# Substitutions in a nanobody against a *Caballeronia* protein

The target was a rhamnogalacturonan lyase domain-containing protein from *Caballeronia*.

Target sequence: MPGSVPIRMADPYRHGGHCSLDLVNGQPAPVGRLRVNRQARLEVAGWAFNDVRMPDETNFVLGTSAVQYRAPVARRTSRPDVAEYFKIASLVDSGYDGDFSLSNVPDGTYDVYILMRIKTAVTMCHLRRKLQVTSE

Starting nanobody, numbered sequentially: QVQLQESGGGLVQAGGSLRLSCAASGSIDDNFILGWYRQAPGKLRELVAAIFYNGSIIYADSVKGRFTISRDNAKNTVYLQMNSLKAEDTAVYYCNAVTLSINGTIDYWGQGTQVTVSS

A model of the two together, with the target as the first chain:
């Protein structure tokens, strides 16, 4: 997460939305705890949406009770399978992928989220994974 | 392999309630979306409700406020609580487990259970 610093949010957010973590570093995302070396890149892919309107901002978030590290996802990707399953045409753009450096993220265990903003409304979608960042 | 088996269907009067169960006979990992679909005679199969591993839920508009999907991971079972049933809810209800992964869709379907709502 290049340039990541602890950020205290002034604006409130709500837990919600719909999200999935499909791949981590090219492999199906493990259940529960994910272990990554902070010197390796973290590649993620999945899908996320909150509403039929795609969000203005989408971020990948690593968080503890004290701090969050956020980075924008690289791009939205095409997911016609998601749109077809839910019968909502706008979800064709629900995919995300990202490629992040963890060099500025301290060793530790983090909750993993997709943060989505539509105008002033901020929704945090919990991916129900723990990311364990280690030096080796 | 996952096999899905529905139970709990039957005949019920309008305004009544039923609880459907779907037992899985294999491991469902947390990439699977669990759901209920239904198909009435002469109509296409439609999504009723879906539940994600993270606990988020989607309902069809026609059942919002009346139906509740839930899961028990220890029993490998998904449930559909159907309240305030209407004649329009008459259908065969199918349990579904699906992964919507970048590498392709994998889905499993039960054989279905009949729900009949009498006036």
């Amino acid at each position: 997460m290049p340039g990541s610093v602890p950020i205290r949010m002034a604006d409130p957010y709500r837990h919600g939305g719909h999200c999935s973590l499909d791949l981590v570093n090219g492999q199906p995302a493990p259940v529960g705890r994910l272990r990554v070396n902070r010197q390796a890149r973290l590649e993620v892919a999945g899908w996320a949406f909150n509403d039929v309107r795609m969000p203005d901002e989408t971020n990948f978030v690593l968080g503890t009770s004290a701090v969050q590290y956020r980075a924008p996802v690289a791009r939205r990707t095409s997911r016609p399978d998601v749109a077809e399953y839910f019968k909502i045409a706008s979800l064709v753009d629900s995919g995300y992928d990202g490629d992040f450096s963890l060099s500025n993220v301290p060793d530790g265990t983090y909750d993993v989220y997709i943060l989505m903003r539509i105008k002033t409304a901020v929704t945090m979608c919990h991916l129900r994974r723990k990311l364990q960042v280690t030096s080796e | 392999q996952v096999q899905l088996q529905e139970s709990g269907g039957g005949l019920v009067q309008a305004g009544g309630s039923l609880r459907l169960s779907c037992a899985a006979s294999g491991s469902i990992d947390d990439n699977f979306i669990l759901g209920w679909y239904r198909q009435a005679p002469g109509k296409l199969r439609e999504l009723v409700a879906a539940i994600f591993y993270n606990g988020s839920i989607i309902y069809a508009d026609s059942v919002k406020g009346r139906f509740t999907i839930s899961r028990d991971n220890a029993k490998n079972t998904v449930y559909l609580q159907m309240n305030s049933l209407k004649a329009e809810d008459t259908a065969v209800y199918y349990c579904n487990a699906v992964t919507l992964s970048i590498n392709g869709t994998i889905d499993y379907w039960g054989q279905g259970t009949q729900v009949t709502v009498s006036s």

All structures, and all effects on binding, were computed rather than measured.

## D30E+Y53W+L100H

In the starting binder, Asp30 of CDR1 grazed target Val31, and Tyr53 of CDR2 lay against target Arg128, with a backbone hydrogen bond. Leu100 of CDR3 nestled among target Val82, Tyr85 and Phe86 and made a backbone hydrogen bond to Arg79.

Together, the substitutions were predicted to diminish binding, so the starting design remained the incumbent. The mutant had no reliable docked position. Putting polar histidine on a hydrophobic surface was a plausible cause, though none of the three changes was isolated here.

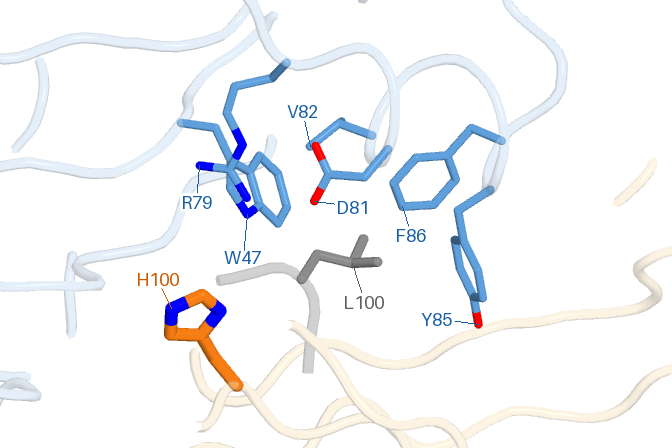
L100H overlaid on the earlier pose, with the old side chain gray, the new one orange, and target residues including Val82, Tyr85 and Phe86 blue. Only one of the repeated predictions is pictured each time, with dashes for its possible hydrogen bonds; the description keeps to bonds found in a majority of the models.

## I58Q+L100D

Binder Ile58 in CDR2 rested on the rings of target His18, Phe49 and Phe86, while Leu100 covered the target helix bearing Val82, Tyr85 and Phe86.

By the model, this mutant was less likely to bind, and it was dropped. No convincing complex emerged. Both substitutions brought polar groups to largely nonpolar contacts, where shedding water would probably be costly.

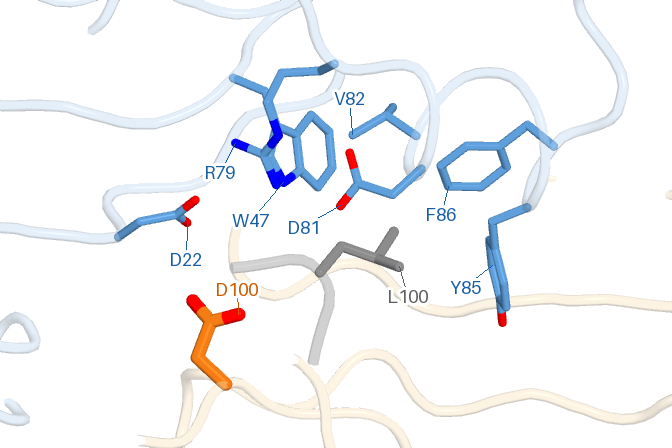
L100D superimposed on the earlier pose, with target Trp47, Arg79, Val82, Tyr85 and Phe86.

## I58K

Lysine alone replaced binder Ile58, the partner of target His18, Phe49 and Phe86.

The change was predicted to destabilize the complex and was not kept. Although the binding geometry was uncertain, the result suggested that these rings suited a compact hydrocarbon better than a flexible, charged chain.

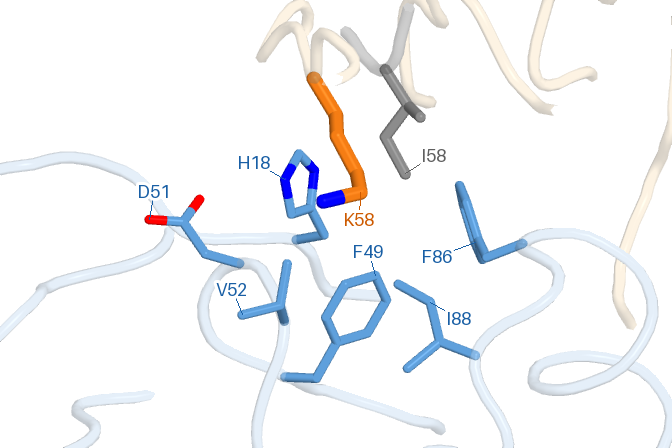
I58K with target His18, Phe49, Phe86 and Ile88.

## G104R+D107L

Neither Gly104 nor Asp107, both in the binder's CDR3, had a persistent target contact.

The modelled interface improved, and the mutant became the incumbent. Neither new side chain engaged the target steadily, but binder Leu47, in the framework, now met target Phe86. Altered loop shape or charge may have helped indirectly, and neither substitution could be credited alone.

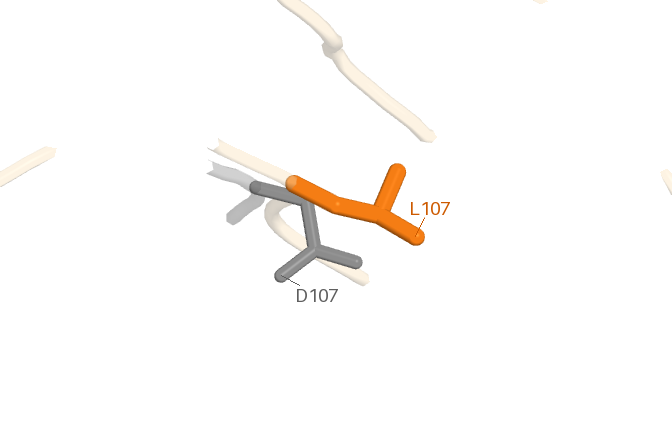
D107L, with no target residue near enough to draw.

## N54R+L100Q

Binder Asn54 in CDR2 brushed target His126 and Arg128. In the incumbent, Leu100 pressed against target Trp47, Val82, Tyr85 and Phe86, with backbone hydrogen bonds to Trp47 and Arg79.

The pair was predicted to diminish binding sharply and was rejected. The mutant could not be placed with confidence. Three polar replacements for Leu100 had now fared poorly, hinting at a need for hydrophobicity, although each came with other substitutions.

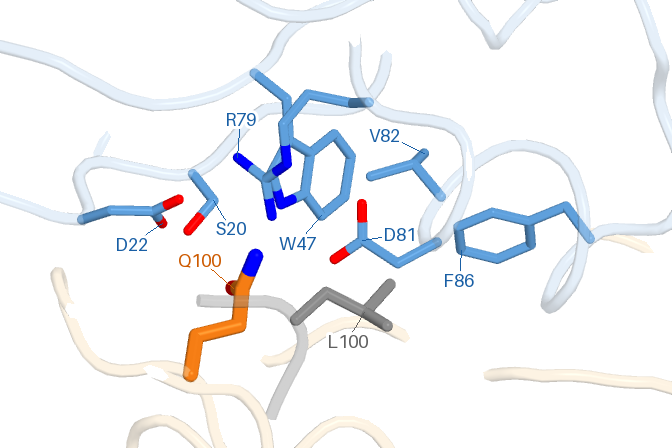
L100Q laid over the earlier pose, with target Trp47, Arg79, Val82 and Phe86.

## D30E

Binder Asp30, which only just reached target Val31, was lengthened by one methylene group.

This was predicted to stabilize the complex and was carried forward. Glu30 made fuller contact with Val31, probably through its longer reach. In hindsight, D30E seemed an unlikely cause of the first mutant's setback.

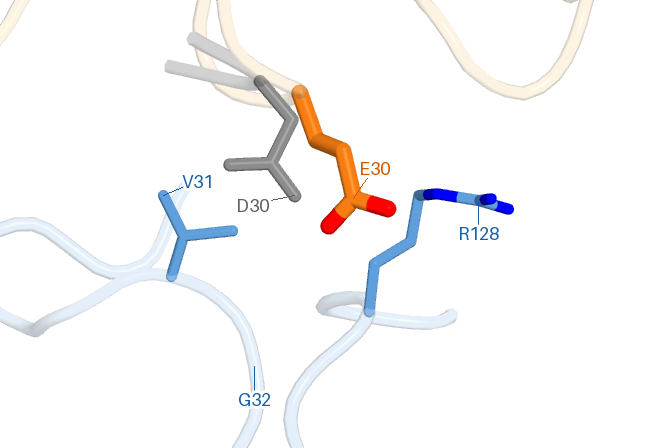
D30E with target Val31, Gly32 and Arg128.

## I106T

Threonine replaced binder Ile106, a CDR3 residue without a regular partner on the target.

Predicted binding was essentially unchanged, and the incumbent stayed. Thr106 also made no lasting contact, which may explain why added polarity mattered little.

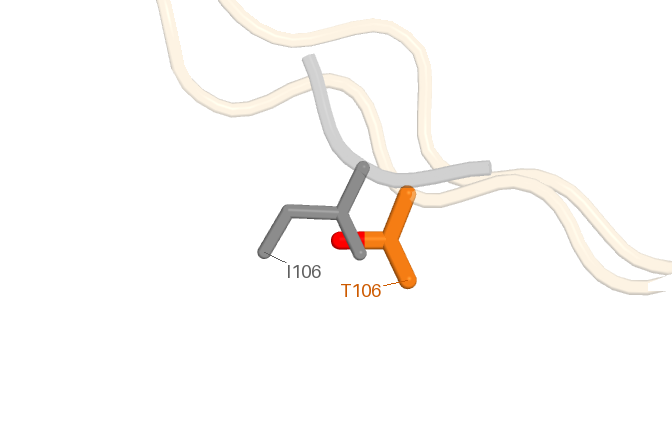
I106T, with no target residue within drawing range.

## D29T

Binder Asp29 in CDR1 lightly touched target Val31.

With threonine there, the modelled interface deteriorated, so aspartate was retained. Thr29 had no stable contact, and binder Thr105 lost its hydrogen bond to target Asp81. Binder Glu30 gained contact with target Arg128, and binder Ser56 bonded to the backbone of target Gly17, but these gains apparently did not compensate.

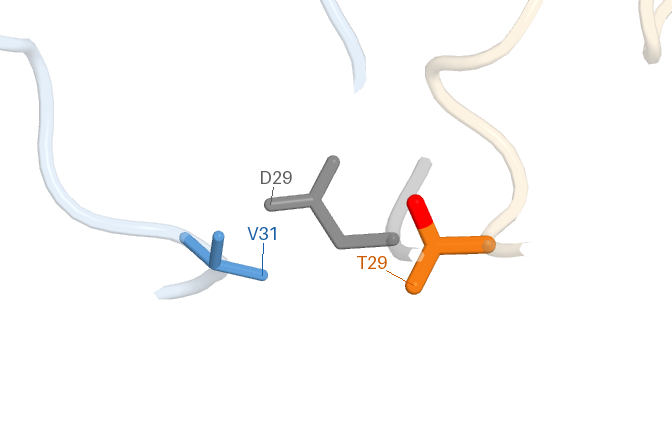
D29T with target Val31.

## G35P+I58L+S101T

Binder Gly35 in CDR1 skimmed target Tyr85, and Ile58 sat against target His18, Phe49 and Phe86. Ser101 in CDR3 adjoined target Asp22.

The model rated the mutant far less likely to bind, and it was discarded. No dependable arrangement was found. Proline may have distorted the backbone, or leucine's different branching may have fitted the rings poorly, but the effects could not be separated.

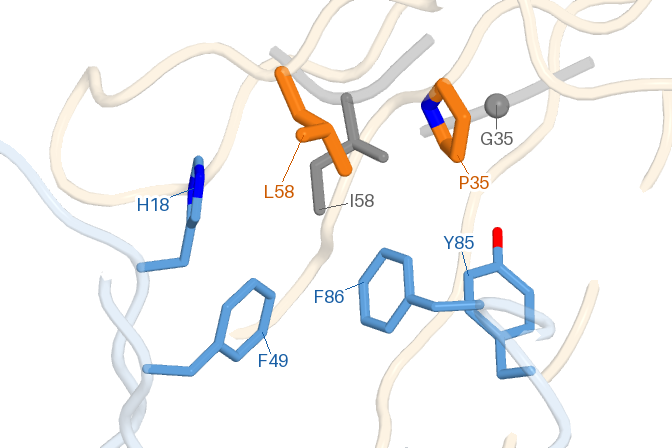
I58L and G35P with target His18, Phe49, Tyr85 and Phe86.

## I33W

Binder Ile33 in CDR1 leaned on target Trp47.

Tryptophan in its place was predicted to destabilize the complex severely, and the incumbent stood. With no trustworthy pose to inspect, the likeliest explanation was that the bulky indole overfilled a space suited to isoleucine.

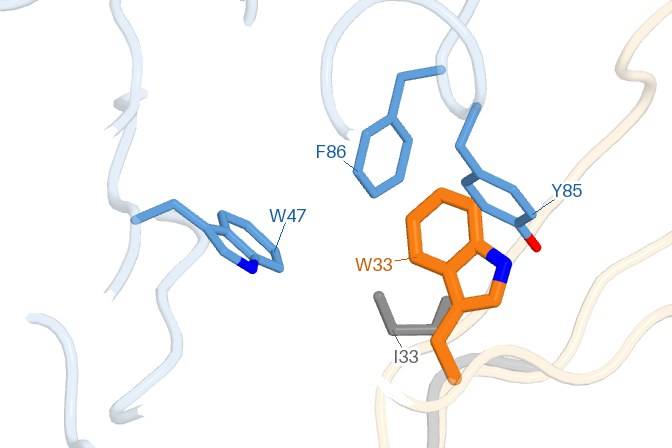
I33W overlaid on the earlier pose, with target Trp47, Tyr85 and Phe86.

## I58K on the updated incumbent

Binder Ile58, still contacting target His18, Phe49 and Phe86, was again changed to lysine.

Once more the substitution was predicted to diminish binding and was set aside. This time the contacts could be read: Lys58 kept only Phe86, while binder Leu47 and Leu100 both lost that ring. Binder Asn54 gained contact with target Arg128, but the disturbance around Phe86 probably outweighed it.

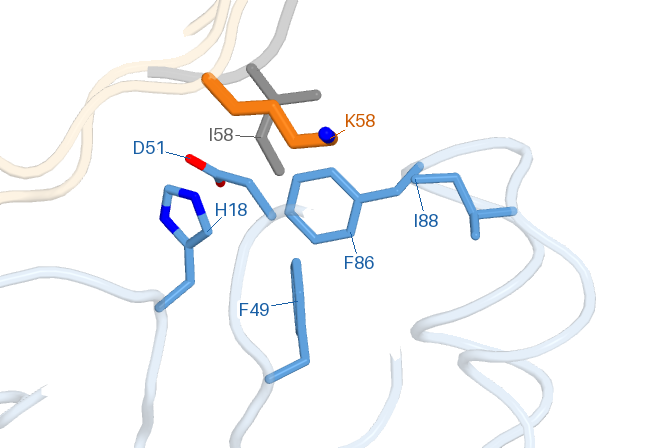
I58K with target His18, Phe49, Asp51, Phe86 and Ile88.

## I57T+T99H+I106T

Binder Ile57 in CDR2 made glancing contact with target His18. Thr99 and Ile106 in CDR3 had no consistent target partners.

The combination was predicted to boost binding and became the incumbent. Contacts at the three positions were unchanged and did not explain the gain, although binder Glu30 now lay against target Arg128. Since I106T alone had been neutral, the benefit probably involved one or both of the other substitutions.

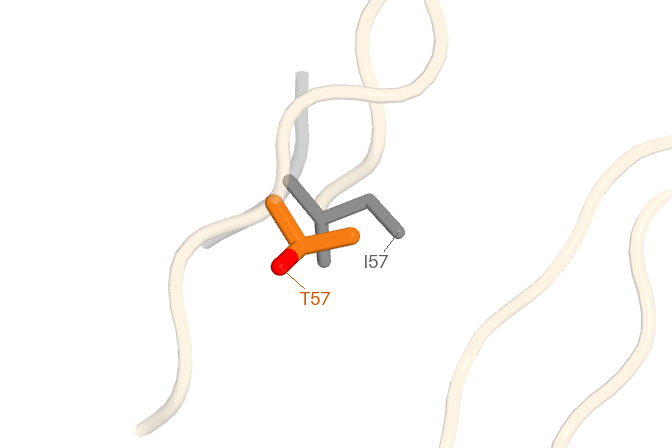
I57T, with no target residue close enough to show.

## N54D

Binder Asn54, at the fringe of target Arg128, was exchanged for its acidic counterpart.

The modelled interface improved, and the substitution was adopted. Asp54 still made only marginal contact with Arg128. Charge attraction, which needs no tight packing, was a reasonable explanation. It also fitted the poor showing of N54R, though L100Q had accompanied that change.

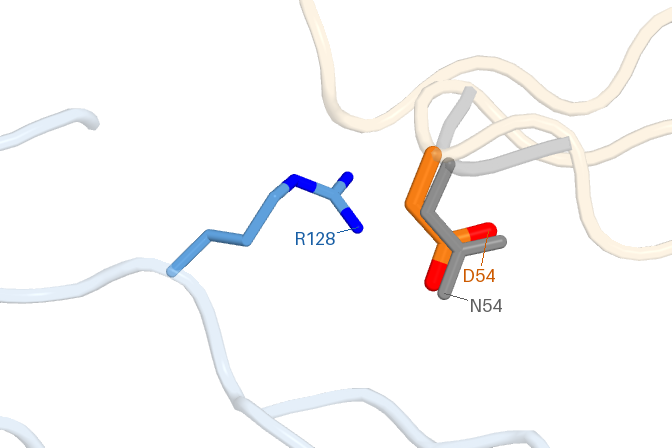
N54D with target Arg128.

## G35I

Isoleucine replaced binder Gly35, which scarcely touched target Tyr85.

This mutant was much less likely to bind, by the model, and was not retained. It yielded no credible binding mode. Taken with the mutant containing G35P, it suggested that glycine left room for Tyr85 or preserved the local fold.

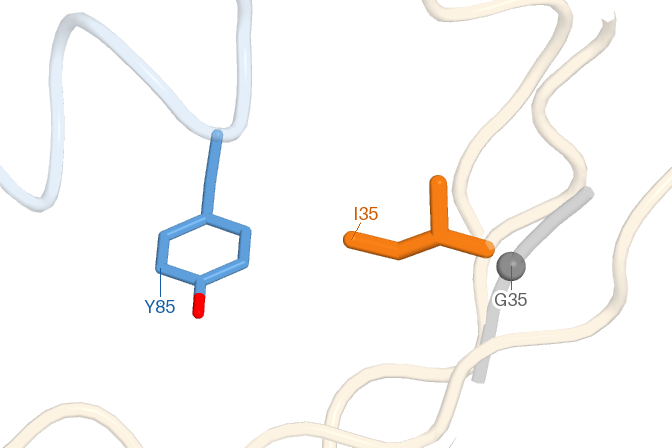
G35I with target Tyr85.

## E30F+S56L+S101A

Binder Glu30 contacted target Val31 and formed a salt bridge with Arg128. Ser56 in CDR2 hydrogen-bonded to target His18, and binder Ser101 abutted target Asp22.

The modelled interface held about level, leaving the incumbent in place. Phe30 spread over target Val31, Arg128 and Arg129, Leu56 met target Gly16, and Ala101 merely grazed target Asp22, Arg79 and Asp81. New packing may have offset the lost polar bonds.

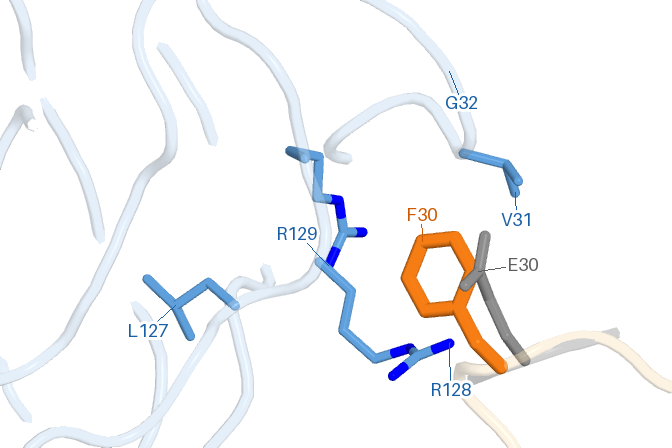
E30F with target Val31, Arg128 and Arg129.

## The resulting design

The best design carried D30E+N54D+I57T+T99H+G104R+I106T+D107L. By the model, it was far more likely to bind than the starting nanobody, and its interface was predicted with confidence.

Final sequence: QVQLQESGGGLVQAGGSLRLSCAASGSIDENFILGWYRQAPGKLRELVAAIFYDGSTIYADSVKGRFTISRDNAKNTVYLQMNSLKAEDTAVYYCNAVHLSINRTTLYWGQGTQVTVSS

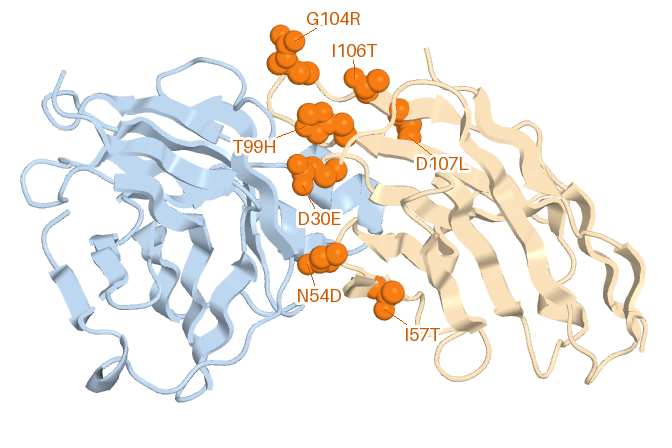
The whole final complex, with the target pale blue, the binder pale orange, and side chains that differ from the start as orange spheres.

## What the predictions favored

The predictions favored hydrophobic coverage of target Trp47, Phe49, Tyr85 and Phe86. Binder Ile33, Ile58 and Leu100 supplied medium-sized aliphatic side chains, supported by Tyr37, Leu47, Phe52 and Val98, which were never varied. Binder Ile102, also untested, covered target Leu23 and Ala45.

Near target Arg128, acidic side chains were favored at binder positions 30 and 54, although phenylalanine at 30 was tolerated in combination. Binder positions 57, 99, 104, 106 and 107 made little direct contact and accepted change, with gains seen only in groups.

The changes to avoid were lysine at binder position 58, tryptophan at 33, bulk at Gly35 and threonine at 29. Polar residues at 100 also appeared unfavorable, on evidence from combined substitutions only.